User: Here is the target, a molluscan homeodomain-only protein: MSVSNANIQAQLTPSTRLPKIKEDQERVLQSNFSSNRNPTDLDQTLIAAEAGLSEEDVKLWYQHRLACWRQQQGLPANSRSIMD
Here is the starting nanobody: EVQLVESGGGLVQPGGSLTLSCAASGFTLSIYDMAWYRQAPGKKRELVAGISIFGTTKYADSVKGRFTISRDNAKNSVYLQMNSLRAEDTAVYYCAASFQGPPTRESQFDYWGQGTLVTVSS

A model of the two together, with the target as the first chain:
């Protein structure tokens, strides 16, 4: 009966609006995603510093990456507030 | 019912060009990292080119400047444009899909195609 609290809303982003990231930056983002799919605002700040990206780009990356992960699990890609 | 189907292989003379296609069915290709691998007779399978969910590309040193990977999400397909082909490019080419990160890493791919043969011969 419990509902998970999301720090990141999963949302597919059109390819033209996705952040442009370098291979080494993507490695950092992917490593962090593997260990934490629900980063807090502080986590996102730290990840941004590590990857050399803006917090906005990190958030956008995470929103899209999480949507892709959800769709692979057979869930709707975009997360919903249906459990509000 | 998840399938990757490669096409476009064939016989070509050195210096020629081919375009390989990989069509996905049963899943949405745009949410996977995609790659082309090749295996020549008696050789280990090797990465040729990869393209991430975010469009980041990577190429084997042996094909840089000659091969271009691209994806067309509307057609649920990924492509490999091969130019300036050489005898050493002769191999079976495989399309692969992964959700573990950029396809150029040593992670295991989730789906593989059956392969398409490219022969570069005089």
């Amino acid at each position: 009966m419990s509902v998970s609290n999301a720090n990141i809303q999963a949302q597919l982003t059109p390819s033209t609006r996705l952040p442009k990231i370098k291979e080494d930056q993507e490695r950092v983002l992917q490593s962090n995603f593997s260990s934490n799919r629900n980063p807090t605002d502080l986590d996102q700040t730290l990840i941004a510093a590590e990857a050399g990206l803006s917090e906005e780009d990190v958030k956008l990356w995470y929103q899209h990456r999480l949507a892709c992960w959800r769709q692979q699990q057979g869930l709707p890609a975009n997360s919903r507030s249906i459990m509000d | 019912e998840v399938q990757l189907v490669e096409s476009g292989g064939g016989l070509v003379q050195p210096g020629g060009s081919l375009t390989l296609s990989c069509a996905a069915s049963g899943f949405t290709l745009s949410i996977y990292d995609m790659a082309w691998y090749r295996q020549a007779p008696g050789k280990k399978r090797e990465l040729v080119a990869g393209i991430s969910i975010f469009g980041t590309t990577k190429y084997a040193d042996s094909v840089k400047g000659r091969f271009t990977i691209s994806r067309d999400n509307a057609k649920n397909s990924v492509y490999l444009q091969m130019n300036s082909l050489r005898a050493e490019d002769t191999a079976v080419y495989y399309c692969a899909a992964s959700f573990q990160g950029p396809p150029t890493r040593e992670s295991q791919f989730d789906y593989w195609g059956q392969g398409t043969l490219v022969t570069v011969s005089s």
Where do they meet?

Model: All structures and binding outcomes here are computed predictions, not measurements. The site spans the target's helical residues E23, E26, R27, Q30, W61, H64, R65, C68, Q71 and Q72, and its loop residues L18, I21 and K22. Numbering is sequential along each chain, with no antibody scheme. Each design makes swaps in the template, the best binder so far.

User: What would you expect from F54G+T56V in CDR2?

Model: F54 nestles among target L18, I21, E26, W61, H64 and R65. T56 rests on target E23 and hydrogen-bonds to E26 and the I21 backbone. Expect weaker binding, likely. No reliable pose emerges, and losing either the ring or the hydroxyl could be responsible.

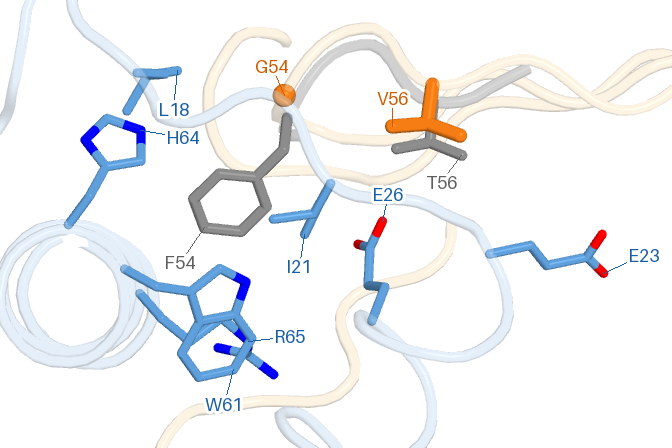
F54G+T56V is overlaid on the template's pose, with old side chains gray, new ones orange and target residues, including I21, E26 and W61, blue. In every panel, a dashed line is a polar contact in that particular model; a bond that most other predictions lack is treated as absent in the text.

User: Would F54L+G101N bind better or worse than the template?

Model: This replaces the same ring, plus a CDR3 glycine that grazes target Q30. The prediction is worse, with the binder's placement uncertain. Leucine is hydrophobic but may not fill the space as a flat ring does; the asparagine could also contribute.

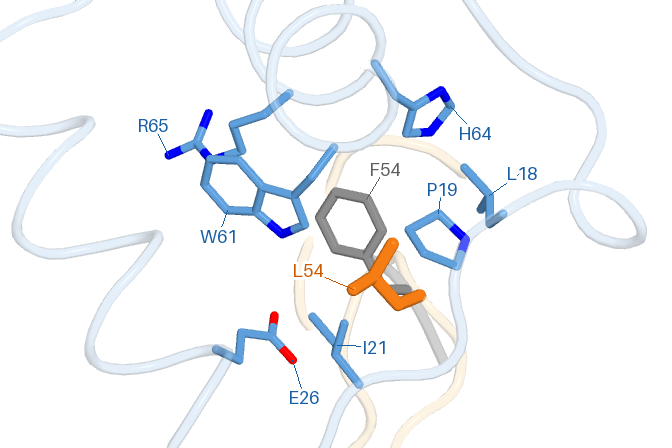
F54L is laid onto the template's pose near target L18, W61 and H64.

User: Characterise the binding outcome of F54Y+T104R.

Model: F54 occupies the patch around target W61, while T104 in CDR3 has no lasting contact. Predicted binding is impaired, and no dependable complex results. The patch may not accommodate tyrosine's hydroxyl, though the added charge cannot be excluded.

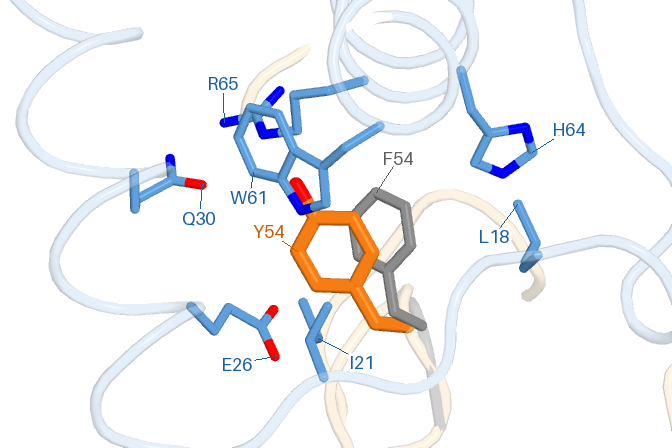
F54Y appears on the template's pose among target E26, Q30 and W61.

User: True or false: I53P+P102G binds less tightly than the template.

Model: I53 in CDR2 leans on target C68, and P102 in CDR3 on target E26. True, as modelled, with the new contacts uncertain. Proline restricts a backbone and glycine frees it, so either loop might lose its shape.

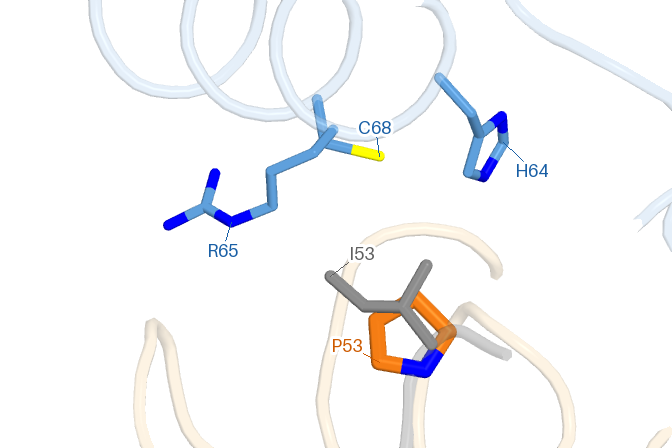
I53P is shown beside target H64, R65 and C68.

User: I only have budget for designs that improve binding. Does T56I qualify?

Model: T56 hydrogen-bonds to target E26 and the I21 backbone. The design doesn't qualify: predicted binding falls, without a clear pose. This swap stands alone, and isoleucine's larger side chain cannot make those bonds, suggesting that the position needs something compact and polar.

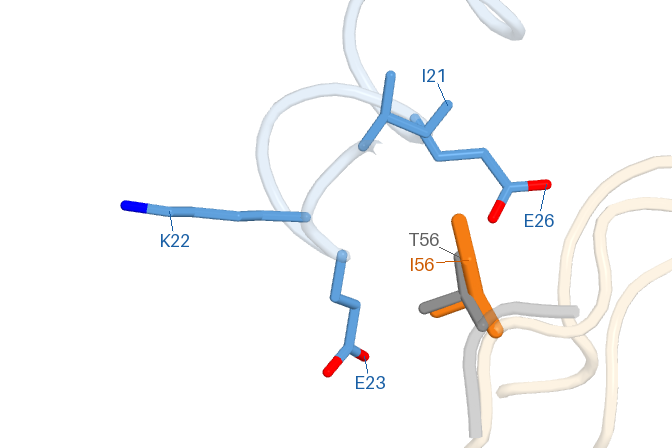
T56I is shown with target I21, K22, E23 and E26.

User: What should I expect from F54H+Q100T?

Model: F54 lies against target L18, W61 and their neighbours; Q100 in CDR3 only brushes target Q30. Expect weaker binding, probably. The docking is unresolved, but histidine's smaller, more polar ring may suit that patch poorly. Q100T's share is unknown.

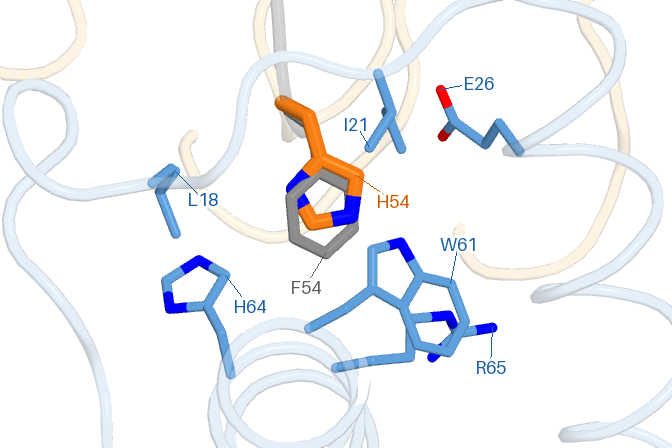
F54H is placed on the template's pose near target L18, W61 and H64.

User: Is Y32S+P102G better or worse than the template?

Model: Y32 in CDR1 rests against target Q72, and P102 against target E26. Binding is predicted to be worse, with no trustworthy arrangement. Both swaps remove packing surface, and glycine may also loosen CDR3.

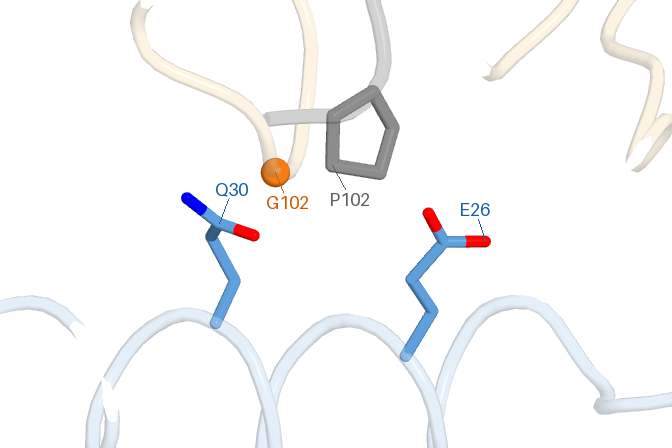
P102G is overlaid on the template's pose beside target E26 and Q30.

User: How would you characterise S52N+F99V?

Model: S52 in CDR2 hydrogen-bonds to target E26. F99 in CDR3 touches target Q72 and hydrogen-bonds through its backbone to target R65. Computed binding is impaired, and the pose is uncertain. Asparagine may be too long for serine's bond, or branched valine may disturb CDR3.

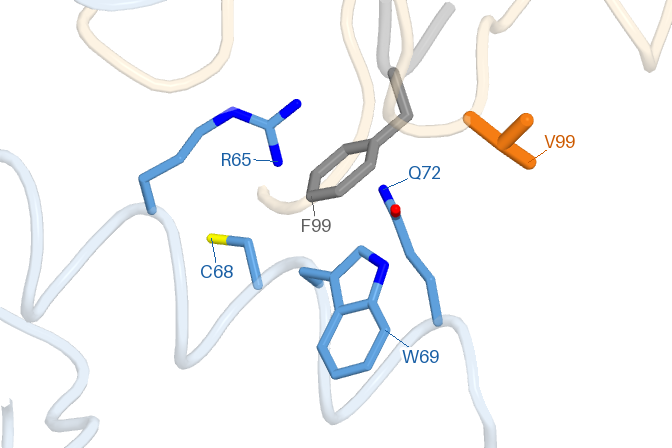
F99V is shown near target R65, W69 and Q72.

User: True or false: K58R binds less tightly than the template.

Model: K58 in CDR2 lies against target E23 and forms a salt bridge with it. False; it is predicted to bind more tightly and becomes the template. R58 still touches E23, though without the salt bridge in this model, so the contacts don't explain the gain.

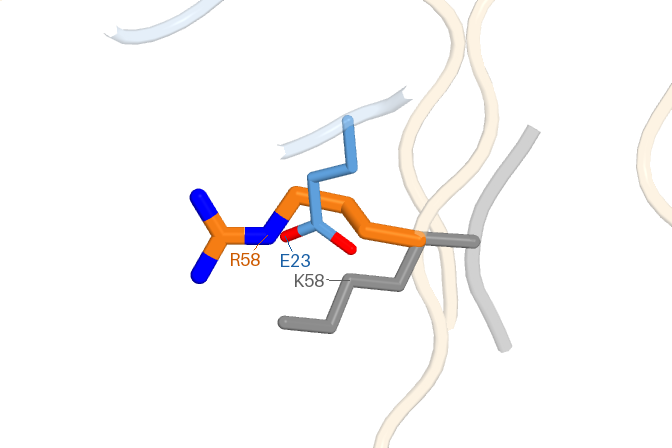
K58R is shown beside target E23.

User: Does I31Y+T56F qualify for my budget?

Model: I31 in CDR1 contacts target C68, Q71 and Q72, with a backbone hydrogen bond to Q72; T56 bonds to target I21 and E26. It doesn't: predicted binding drops sharply, leaving no credible pose. Either ring could crowd its site, and phenylalanine lacks threonine's hydroxyl.

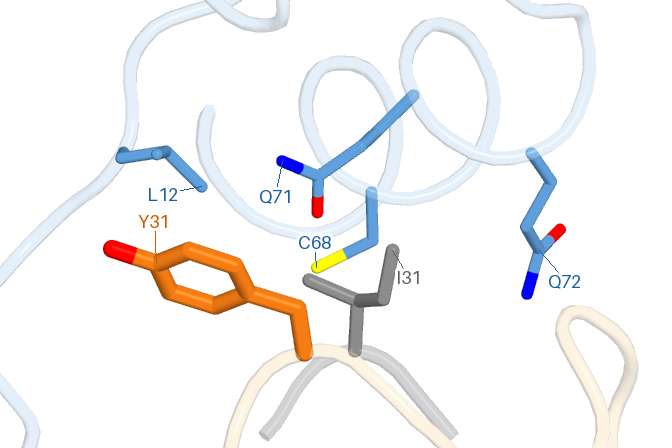
I31Y is shown with target L12, C68, Q71 and Q72.

User: What would you expect of T56S+Q100V?

Model: T56 supplies its hydrogen bonds and leans on target E23, while Q100 skims target Q30 and R65. Expect much weaker binding, with the placement unresolved. Serine keeps the hydroxyl, so threonine's methyl may matter too, unless the valine causes the loss.

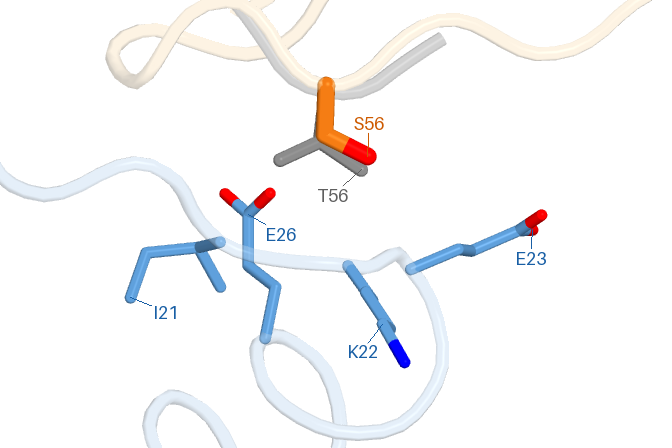
T56S appears beside target I21, E23 and E26.

User: Would T56H alone bind better or worse?

Model: The threonine sits among target I21, E23 and E26. The prediction is far worse, with no settled pose. Histidine can hydrogen-bond, but its ring probably cannot reproduce threonine's geometry. As with isoleucine, size seems part of the problem.

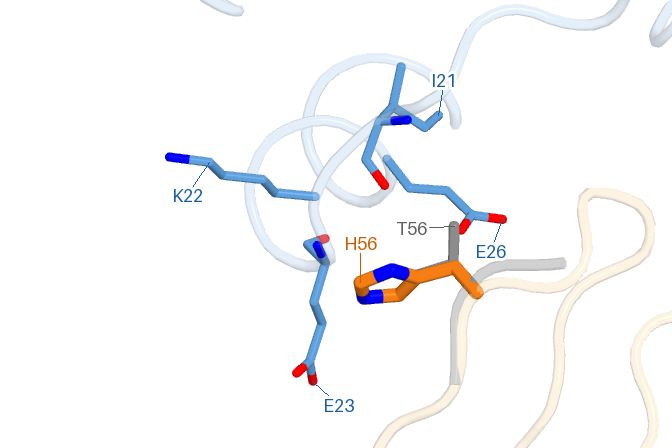
T56H is drawn with target I21, K22, E23 and E26.

User: Characterise the outcome of Y32L+G101L.

Model: Y32 meets target Q72, and G101 lightly touches target Q30 and R65. Modelled binding is severely impaired, and the new contacts cannot be read. Losing the aromatic face may hurt, as may adding bulk where glycine has no side chain.

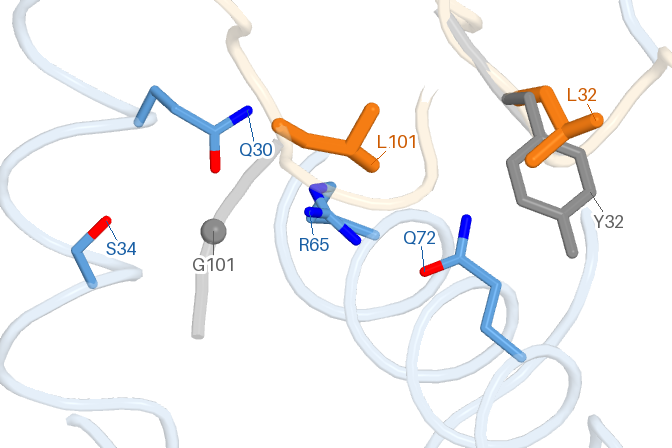
Y32L+G101L is laid onto the template's pose near target Q30, R65 and Q72.

User: True or false: P103Q binds less tightly than the template.

Model: P103 in CDR3 makes no consistent target contact. False; predicted binding is roughly equal, so the template stays. Glutamine finds no steady partner either, which probably explains the indifference.

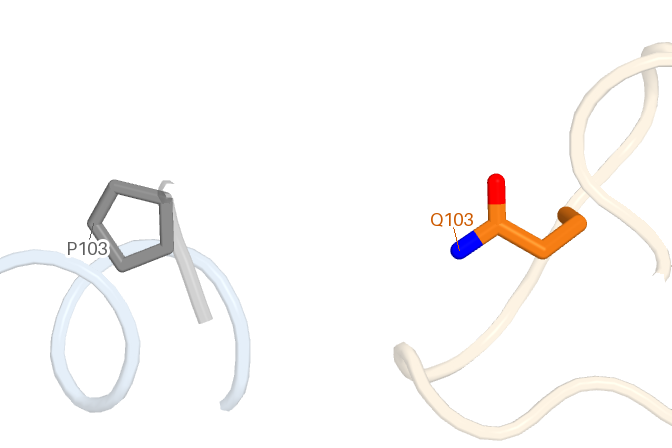
P103Q is shown with the template laid onto the new pose and no target residue close enough to draw.

User: Does I31L+G101L earn a place in my budget?

Model: I31 lies against target C68, Q71 and Q72, and G101 grazes target Q30 and R65. No; computed binding falls steeply, without a reliable pose. Both designs containing G101L fare badly, which suggests limited room there, although neither isolates it.

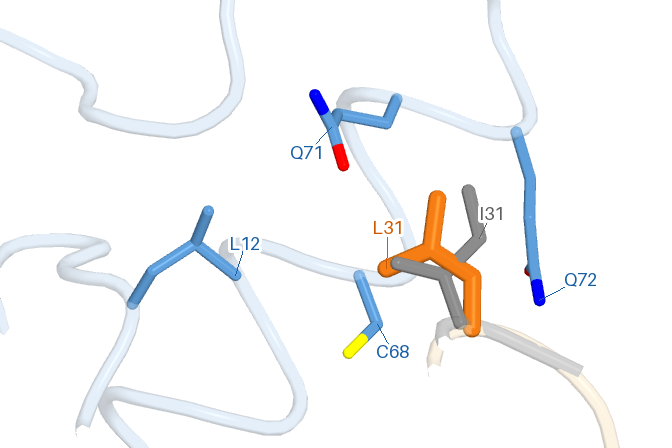
I31L is shown near target C68, Q71 and Q72.

User: What do you expect from F99S+P103A?

Model: In this template, F99 presses against target W69 and Q72, while P103 has no steady partner. Expect much stronger binding; this becomes the template. S99 touches Q72 and makes a backbone hydrogen bond to target R65, while A103 stays uninvolved. A smaller residue at 99 may let CDR3 settle better, though alanine could help too.

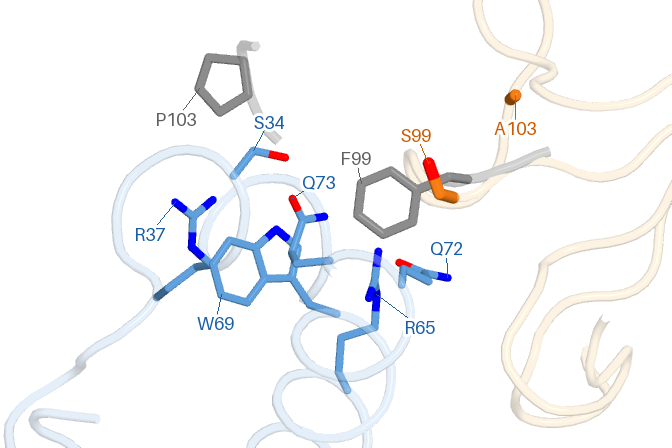
F99S+P103A is shown with target R65, W69 and Q72.

User: Does T28S+F54N bind better or worse than this template?

Model: T28 in CDR1 just reaches target Q71, and F54 contacts target L18, E26, W61, H64 and R65. Predicted binding is far worse, with no convincing pose. Trading the ring for a small polar amide is the likelier cause, but the swaps aren't separated.

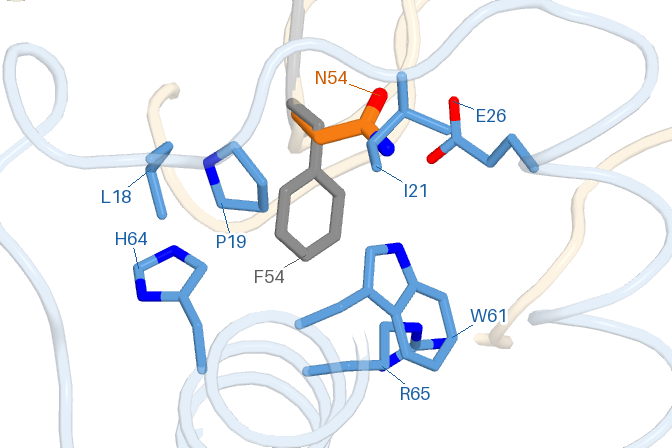
F54N is overlaid on the template's pose among target L18, W61 and H64.

User: How would you describe the outcome of S99Y?

Model: S99 touches target Q72 and bonds through its backbone to target R65. Modelled binding is greatly impaired. Y99 keeps both contacts, so they don't explain the loss. Alongside the phenylalanine result, it suggests that a large ring is unwelcome here.

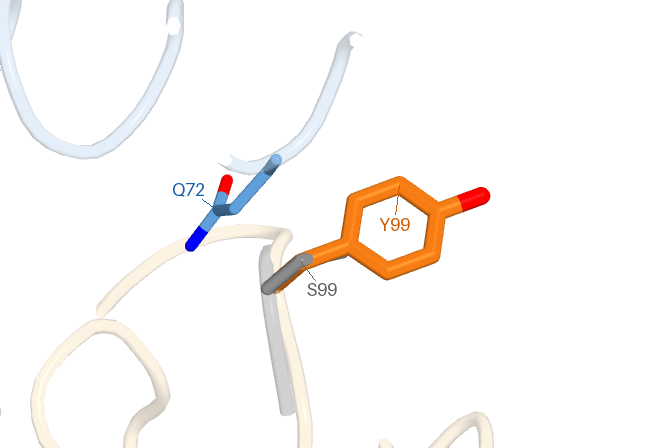
S99Y is shown beside target Q72.

User: Does T57Q+P102L qualify for the budget?

Model: T57 in CDR2 brushes target E23, and P102 rests on target E26 and Q30. It qualifies; predicted binding rises, making this the template. Q57 still only brushes E23, and L102 has no lasting contact. Binder D33 no longer sits close to target E26, so reduced repulsion between the acids may help, but neither swap can be credited alone.

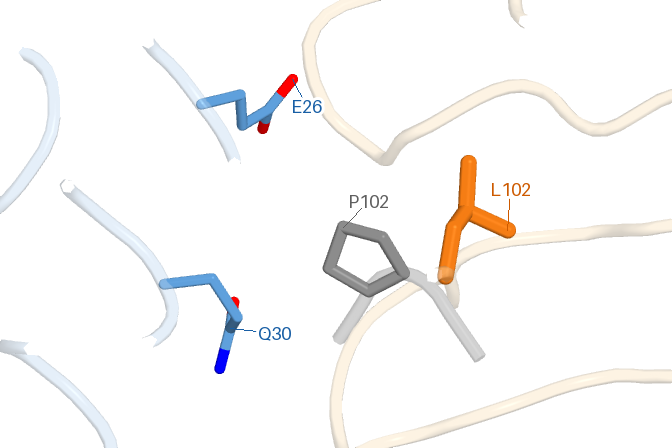
P102L is shown with target E26 and Q30.

User: Which design is best overall?

Model: T57Q+K58R+F99S+P102L+P103A has a confidently modelled interface and is predicted to bind far better than the start.
Its sequence is: EVQLVESGGGLVQPGGSLTLSCAASGFTLSIYDMAWYRQAPGKKRELVAGISIFGTQRYADSVKGRFTISRDNAKNSVYLQMNSLRAEDTAVYYCAASSQGLATRESQFDYWGQGTLVTVSS

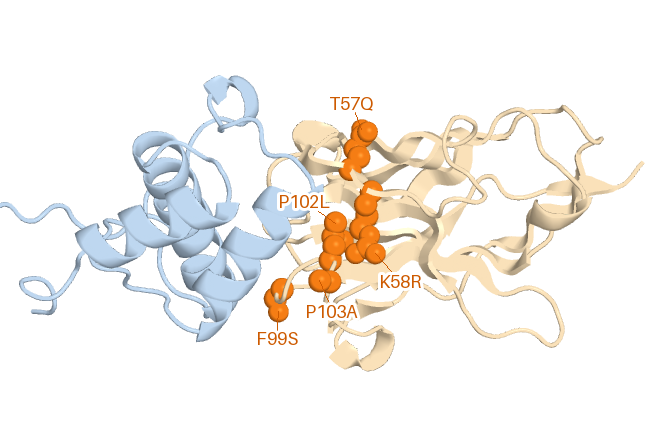
The whole final complex shows the target in pale blue, the binder in pale orange and side chains that differ from the start as orange spheres.

User: What does this target want from a binder?

Model: The predictions favor an interface centred on CDR2: phenylalanine at 54 against target L18, W61 and H64, threonine at 56 bonding to target E26 and the I21 backbone, and serine at 52 also bonding to E26. Arginine is preferred to lysine at 58, where the final model shows a salt bridge to target E23 despite nearby target R27. Binder I31, Y32 and I53 supply packing along the target helix carrying C68 and Q72.

In CDR3, they favor small serine at 99, its backbone bonded to target R65, and tolerate change at 103. They argue against rings at 99 and larger residues at 56. On the less certain evidence of paired swaps, they also discourage replacing F54, enlarging G101 or putting glycine at 102.